Substitutions in a nanobody against a bacterial DinB-like protein

The target was a DinB-like domain-containing protein from bacteria, and the sequence used may represent just one domain of it.

Target sequence: MQSIDLIRDNLKKSRDRVLARVEEMREHCTVFPTPKGGSHTLWVLGHLAYIEALVVRQFMMGEPNPLAEWEEVFDGADVSGDISRFPPFEQVLAKCREVRESTVRLLDSLSEDALDRPSAKIPAGFEDTFGTYRLCLQYVADHWYMHRGQLADARRAAGLERIWL

The site combined helices and loops. The target's helices supplied hydrophobic and aromatic residues, including Y50, I51, F130, Y139 and M146, along with polar E71, E72, Q150 and D153. Its loops contributed the stretches around P33, D75 and F126. The binder was a nanobody of 121 residues.

Starting nanobody: EVQLVESGGRLVRTGGSLRLSCAASGDTFSIEKSGWFRQAPGKEREVVAEISVLMQSTWHADFVKGRFTISRDNAKNTVYLQMNSLKPEDTAVYYCAAKLASSSGRQYTHWGQGTQVTVSS

Computed backbone of the complex, before any changes:
Amino acid sequence: MQSIDLIRDNLKKSRDRVLARVEEMREHCTVFPTPKGGSHTLWVLGHLAYIEALVVRQFMMGEPNPLAEWEEVFDGADVSGDISRFPPFEQVLAKCREVRESTVRLLDSLSEDALDRPSAKIPAGFEDTFGTYRLCLQYVADHWYMHRGQLADARRAAGLERIWL
Amino acid sequence: EVQLVESGGRLVRTGGSLRLSCAASGDTFSIEKSGWFRQAPGKEREVVAEISVLMQSTWHADFVKGRFTISRDNAKNTVYLQMNSLKPEDTAVYYCAAKLASSSGRQYTHWGQGTQVTVSS
């Protein structure tokens, strides 16, 4: 198995596993994970799409971030505040799918050797995280998994476990 | 493990300036945000400023807007707080904190030991 096949599989598995939890929360997507607020499911979905576009299109490929307008809402410091600033769940989900389709098309155009190419435009000091195509693509898969705890807490806060038990 | 070490706190005069530093070491890969907090004697700890790691998006509390600026040097894994136009009410212990991407809520999970800032009349 080539490294590119493993990376493709990791990207698919991390997204599919996490996205299943997000879609279960469709009707509860703004329920906060804690009594004091935090990152609700709708924020997590948009954040995952935003970071994937940022890392793959901007850091790795040197292109303008296609979701640059989302920075304030989906990379902002305080998501517990103004829910009215968030697009509807279905809009965010559609954009997330669009970003992943773009990532997959790019990956299908790459050779195994391309994984070691230097990334085009990374923030200084992030060479160990984003310095190559391999590192960027690995980060995206890892980043999807990093948010599982927040989603589990939001699900618990919405009471879904009690309904199904 | 993530470790945070603050430095730069000292005695300064009213109207003076000071720069605080917070060096992060260990498993810094998972840090999503960093922040500066402060606690004056007899008061609750309060957030002063926050910065996201990847985009360096910043937020500042209203009581410091226009006077304090948070920034980050990614190569050094160091977060700064530039403090200008200091007032006696800025006297506090200043803490650096990090929030990991895996943490729920707004909880900062890692904290430094603090650095004392004293603003004299």
């Amino acid at each position: 198995m080539q490294s590119i096949d493993l990376i493709r599989d990791n990207l698919k598995k991390s997204r599919d596993r996490v996205l299943a939890r997000v879609e279960e929360m469709r009707e509860h997507c703004t329920v906060f994970p804690t009594p004091k607020g935090g990152s609700h499911t709708l924020w997590v979905l948009g954040h995952l799409a935003y970071i994937e576009a940022l890392v793959v299109r901007q850091f790795m490929m040197g292109e303008p971030n296609p979701l640059a307008e989302w920075e304030e809402v989906f990379d902002g410091a305080d998501v517990s505040g103004d829910i009215s600033r968030f697009p509807p769940f279905e809009q965010v989900l559609a954009k997330c799918r669009e970003v992943r389709e773009s990532t997959v098309r790019l990956l299908d155009s790459l050779s195994e050797d391309a994984l070691d190419r230097p990334s085009a435009k990374i923030p200084a000091g992030f060479e160990d995280t984003f310095g190559t195509y391999r590192l960027c693509l690995q980060y995206v898969a890892d980043h999807w998994y990093m948010h599982r705890g927040q989603l589990a807490d939001a699900r618990r806060a919405a009471g879904l476990e009690r309904i199904w038990l | 493990e993530v470790q945070l070490v603050e430095s730069g706190g000292r005695l300064v005069r009213t109207g003076g300036s000071l720069r605080l530093s917070c060096a992060a070491s260990g498993d810094t890969f998972s840090i999503e945000k960093s922040g500066w907090f402060r606690q004056a004697p007899g008061k609750e700890r309060e957030v002063v400023a926050e910065i996201s790691v990847l985009m360096q998006s910043t937020w500042h509390a209203d009581f410091v807007k226009g006077r304090f600026t948070i920034s980050r040097d990614n190569a050094k894994n160091t977060v700064y707080l530039q403090m200008n136009s200091l007032k006696p009410e800025d006297t506090a212990v200043y803490y650096c904190a990090a929030k990991l991407a895996s943490s729920s809520g707004r909880q900062y999970t890692h904290w430094g030991q603090g650095t004392q800032v004293t603003v004299s009349s």

Residues are numbered sequentially along each chain, not by an antibody convention, and each candidate was compared with the baseline, the best design up to that point. All structures were computed, and each verdict on binding is a prediction from the modelled interface, not a measurement.

Candidate 1. Predicted binding after S52I was better than that of the baseline. The original serine, in CDR2, only grazed target D75, whereas isoleucine packed against the neighbouring target loop residues G76 and A77. These small residues leave room for a branched hydrocarbon to approach, which may explain the gain. Elsewhere, binder F29 picked up target D142 and binder S104 picked up target P33, although binder S57 lost its hydrogen bond to target E71. S52I was carried forward.

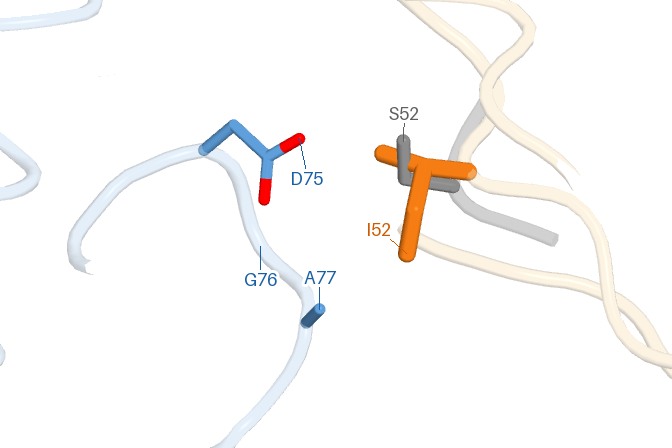
S52I beside target D75, G76 and A77, with the old side chain in gray, the new one in orange and target residues in blue. These views use one predicted model apiece and draw its polar contacts as dashes; only those that persist from model to model count as bonds in the text.

Candidate 2. With S30F in place, modelled binding was about the same as for the baseline. Serine at this CDR1 position had scarcely reached target M146. Phenylalanine packed against it, and the backbone of binder A101 gained a hydrogen bond to target Q150. Aromatic rings generally pair well with methionine, but the added contacts brought no clear benefit here, and serine stayed.

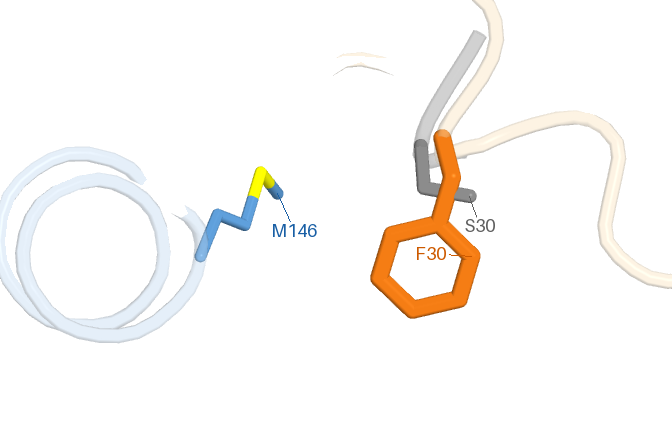
S30F shown with target M146.

Candidate 3. According to the prediction, S102Y made the binder no better or worse at holding the target. This CDR3 serine had lain at the fringe of target M146 and Q150, and tyrosine settled against M146. The backbone hydrogen bond from binder A101 to target Q150 appeared again. Binder F29 and A101 had contacted that methionine from the start, so another ring may have had little to add. The baseline was unchanged.

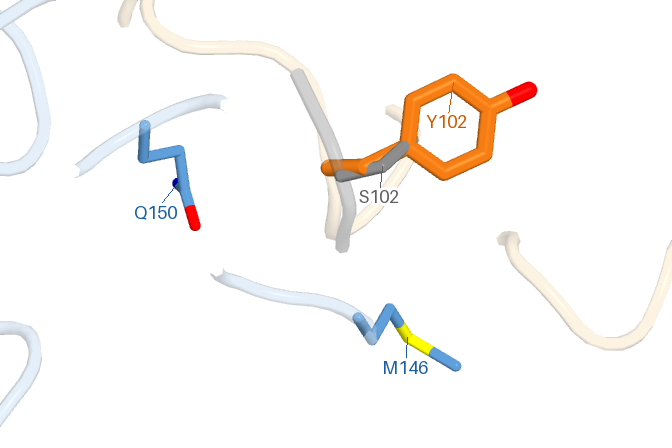
S102Y shown with target M146 and Q150.

Candidate 4. When the binder carried L54Y, its predicted affinity fell sharply. Leucine in CDR2 had nestled against target I51, F126 and F130, a hydrophobic cluster well suited to an aliphatic side chain. The tyrosine variant could not be placed reliably, so its contacts were unknown. A longer, rigid side chain may have fitted the cluster poorly. Leucine was retained.

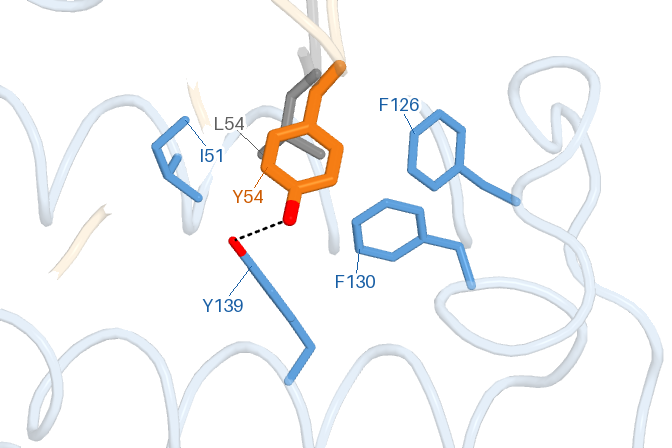
L54Y shown with target I51, F126, F130 and Y139.

Candidate 5. The binder with S103D was expected to bind as avidly as the baseline. This CDR3 residue hydrogen-bonded to target Q150 through its backbone, which aspartate did just as serine had, and that probably explains the tolerance. Binder A101 gained a backbone hydrogen bond to target Q150 but lost its packing on target M146, while binder F29 lost contact with target D142. The substitution was not kept.

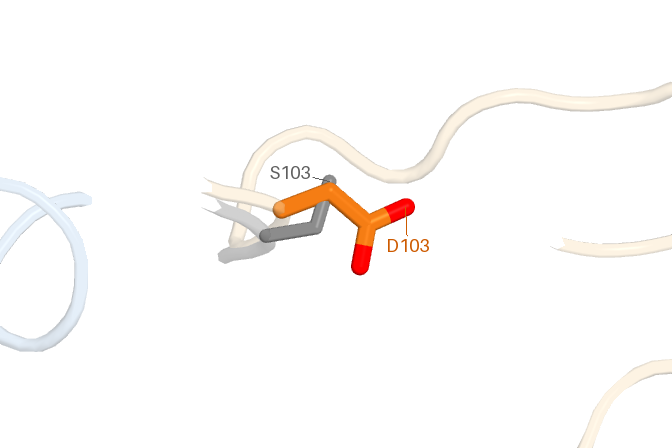
S103D, with no target residue near enough to be drawn.

Candidate 6. The binder bearing S104R underperformed the baseline in the prediction. Serine here in CDR3 had packed against target P33, Q150 and D153. It had also hydrogen-bonded to target D153 and the backbone of target G149, while its own backbone paired with that of target S39. Arginine might seem a natural partner for an aspartate, but no dependable pose emerged. It was probably too large for a niche where serine fitted closely, and serine stayed.

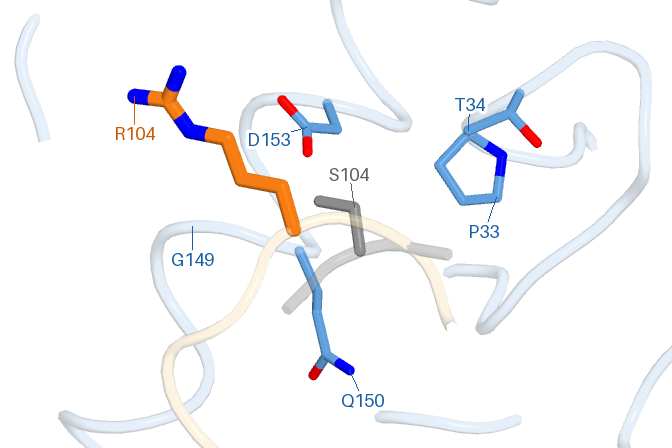
S104R shown with target P33, T34, G149, Q150 and D153.

Candidate 7. Computed binding after V53F was far worse than that of the baseline. The CDR2 valine had rested against the ring of target F126. With phenylalanine, the arrangement of the complex was too uncertain for contacts to be read. Both side chains are hydrophobic, so the loss suggested that valine's compact, branched shape mattered. The substitution was dropped.

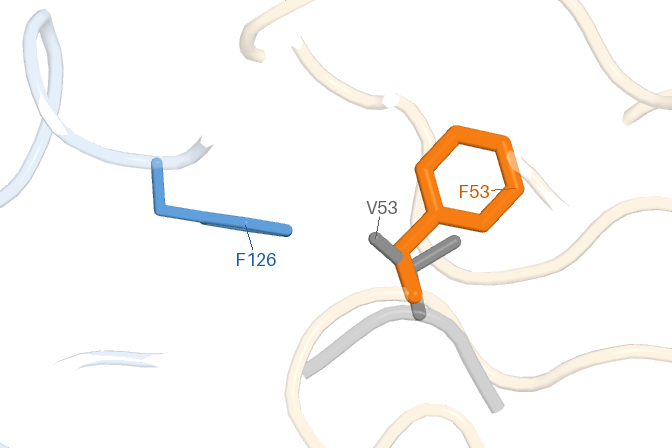
V53F shown with target F126.

Candidate 8. With S57R in place, predicted binding was stronger than for the baseline. The short CDR2 serine had made only glancing contact with target E71 and D75. Arginine formed a salt bridge with target D75, and the backbone of binder A101 gained a hydrogen bond to target Q150. A long, positively charged side chain plausibly supplied both the reach and the charge to complement this acidic patch. S57R joined S52I in the baseline.

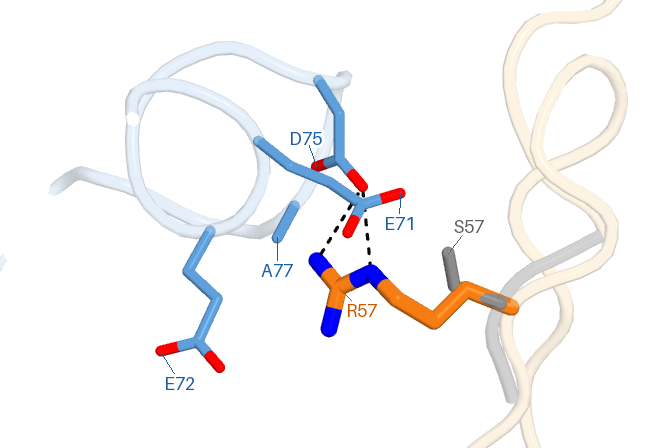
S57R shown with target E71, E72, D75 and A77.

Candidate 9. According to the prediction, R57Y made the binder much worse at holding the target. Tyrosine is large but neutral, so it could not reproduce arginine's salt bridge with target D75. No trustworthy pose showed what it did instead, but the result suggested that bulk alone was not what this CDR2 position needed. Arginine remained.

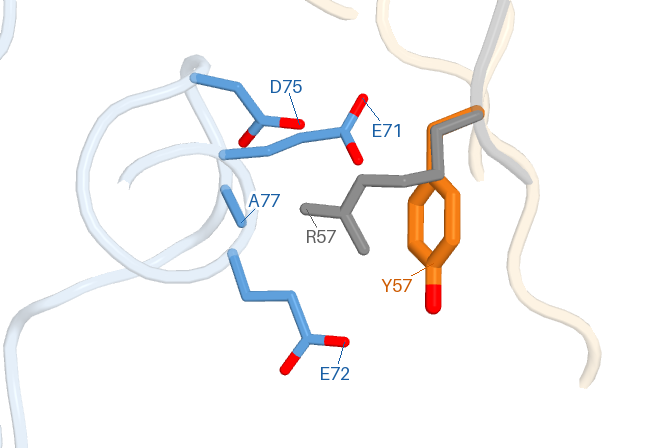
R57Y laid onto the earlier design's pose, with target E71, E72, D75 and A77.

Candidate 10. When the binder carried V53M, its computed affinity fell. Valine had packed against target F126, whereas methionine, despite being longer, hardly met the ring. A flexible chain need not put its atoms where a short, branched one does. Together with V53F, this pointed to a preference for a compact shape at this CDR2 position, and valine was kept.

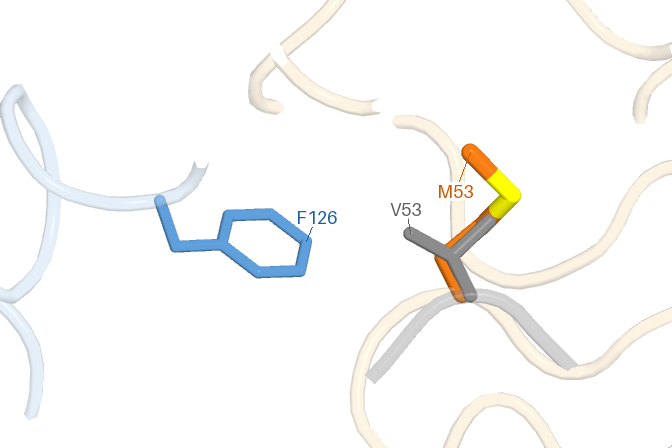
V53M shown with target F126.

Candidate 11. The binder with L54F was expected to bind far less avidly than the baseline. In that baseline, the CDR2 leucine lay against target F126 and F130. Phenylalanine kept those partners and added target Y139, so the contacts did not explain the loss. Since phenylalanine lacks tyrosine's hydroxyl, the bulk or shape of the ring seemed the likelier problem in both L54F and L54Y. The baseline stood.

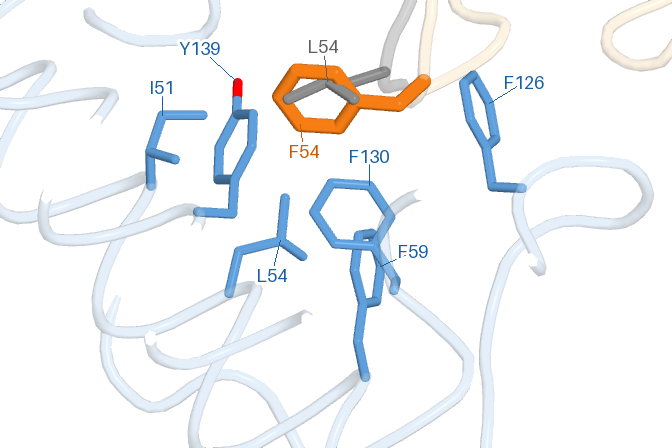
Binder L54F shown with target I51, L54, F59, F126, F130 and Y139.

Candidate 12. The binder bearing M55T far outperformed the baseline in predicted binding. Methionine in CDR2 had stretched across target Y50, L54, E71 and D75. The smaller threonine still packed against target Y50 and D75 and added a hydrogen bond to that aspartate. Its hydroxyl probably suited the acidic surface better than methionine's largely nonpolar chain. Farther away, binder framework residue A75 gained packing and a backbone-to-backbone hydrogen bond with target G125, while binder A101 lost a backbone hydrogen bond to target H147. Some of the benefit may therefore have come from a shift in how the nanobody sat. M55T entered the baseline alongside S52I+S57R.

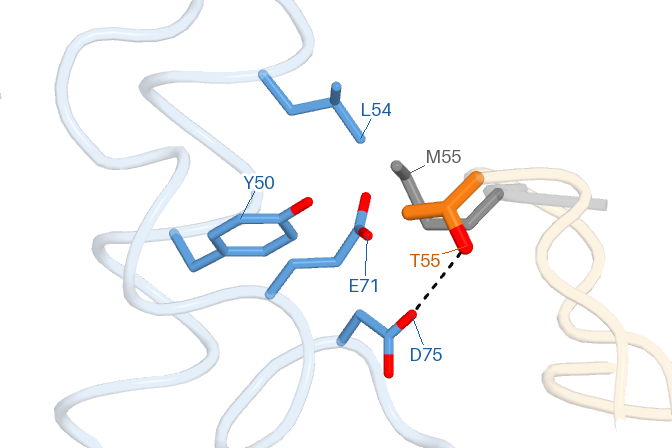
M55T shown with target Y50, L54, E71 and D75.

Candidate 13. Modelled binding after S103D, now made in the updated baseline, was on par with that baseline. The backbone hydrogen bond to target Q150 survived once more, and no contacts changed elsewhere. A neutral result in both backgrounds supported the idea that this CDR3 position worked mainly through its main chain. Serine was left in place.

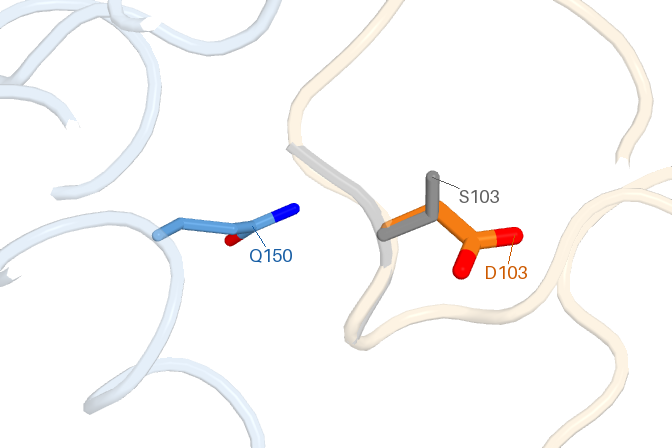
S103D shown with target Q150.

Candidate 14. With L54W in place, predicted binding was far weaker than for the baseline. The CDR2 leucine now packed against target I51, F130 and Y139, and tryptophan kept these contacts while adding a hydrogen bond to Y139. Binder E32 and the backbone of binder A101 gained hydrogen bonds to target H47, and binder I52 gained packing on target G76. Only the packing of binder A75 on target G125 was lost, so the contacts did not readily account for so large a drop. As with the other aromatics, crowding or strain was a possible cause. Leucine stayed.

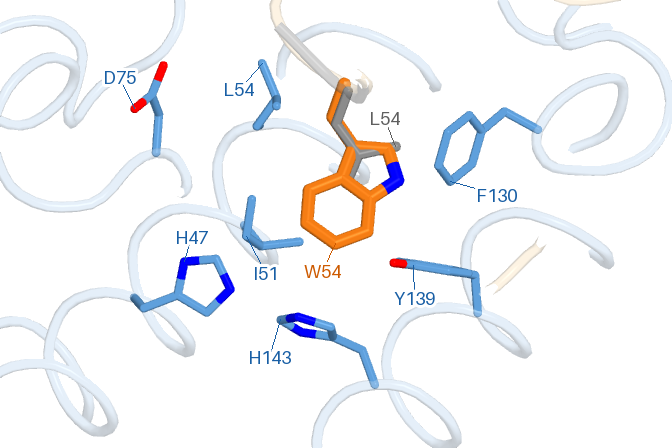
Binder L54W shown with target H47, I51, L54, D75, F130, Y139 and H143.

Candidate 15. According to the prediction, R57S made the binder much worse at holding the target. Arginine had lain along target E71 and E72 while forming its salt bridge with target D75. The restored CDR2 serine hydrogen-bonded to target E71 and D75, and binder I52 gained packing on target G76. These contacts apparently could not replace arginine's charge and reach, a reading consistent with R57Y. The reversion was discarded.

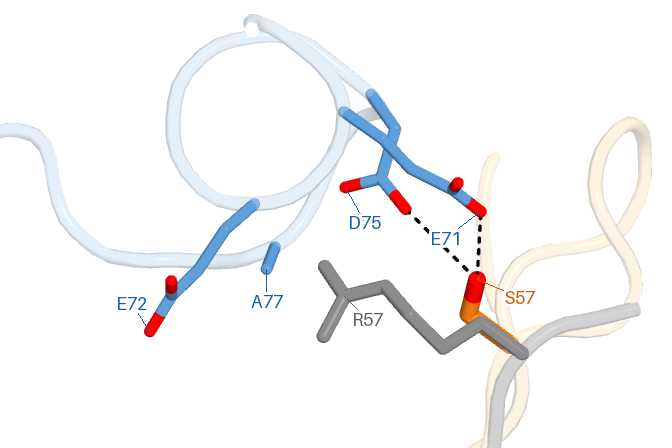
R57S shown with target E71, E72, D75 and A77.

The best design overall was candidate 12, carrying S52I+M55T+S57R, all in CDR2. It was predicted to bind far better than the starting nanobody, and its interface was modelled with confidence.

Final nanobody: EVQLVESGGRLVRTGGSLRLSCAASGDTFSIEKSGWFRQAPGKEREVVAEIIVLTQRTWHADFVKGRFTISRDNAKNTVYLQMNSLKPEDTAVYYCAAKLASSSGRQYTHWGQGTQVTVSS

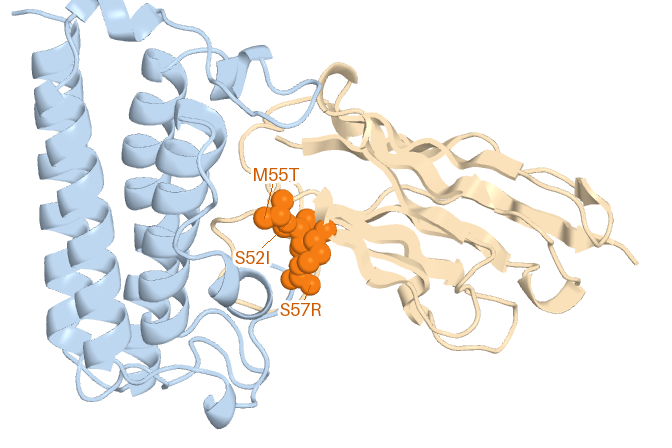
The whole final complex, with the target in pale blue, the binder in pale orange and the side chains that differ from the start as orange spheres.

Against this target, the predictions favored a CDR2 that combined aliphatic packing with polar partners for the acidic patch. For packing, that meant binder I52 against target D75 and A77, a compact V53 against target F126, and binder L54 among target I51, F130 and Y139. For the acidic patch, it meant a small hydrogen-bonding threonine at binder position 55 and a long, positive arginine at 57, both engaging target D75.

Beyond CDR2, the favored design kept a small, polar S104 beside target D153, with the backbones of binder A101 and S103 bonding to target Q150. Binder F29 packed on target Y139 and M146, framework N74 and A75 met the target loop around G125, and binder R106 formed a salt bridge with target D78, although those positions were never varied.

The predictions argued against aromatics at binder position 54, larger side chains at 53, arginine at 104 and removal of the positive charge at 57. Rings at binder positions 30 and 102, and aspartate at 103, were tolerated without clear gain. Side chains that matched the local shape and charge appeared to be favored over those that simply touched more of the target.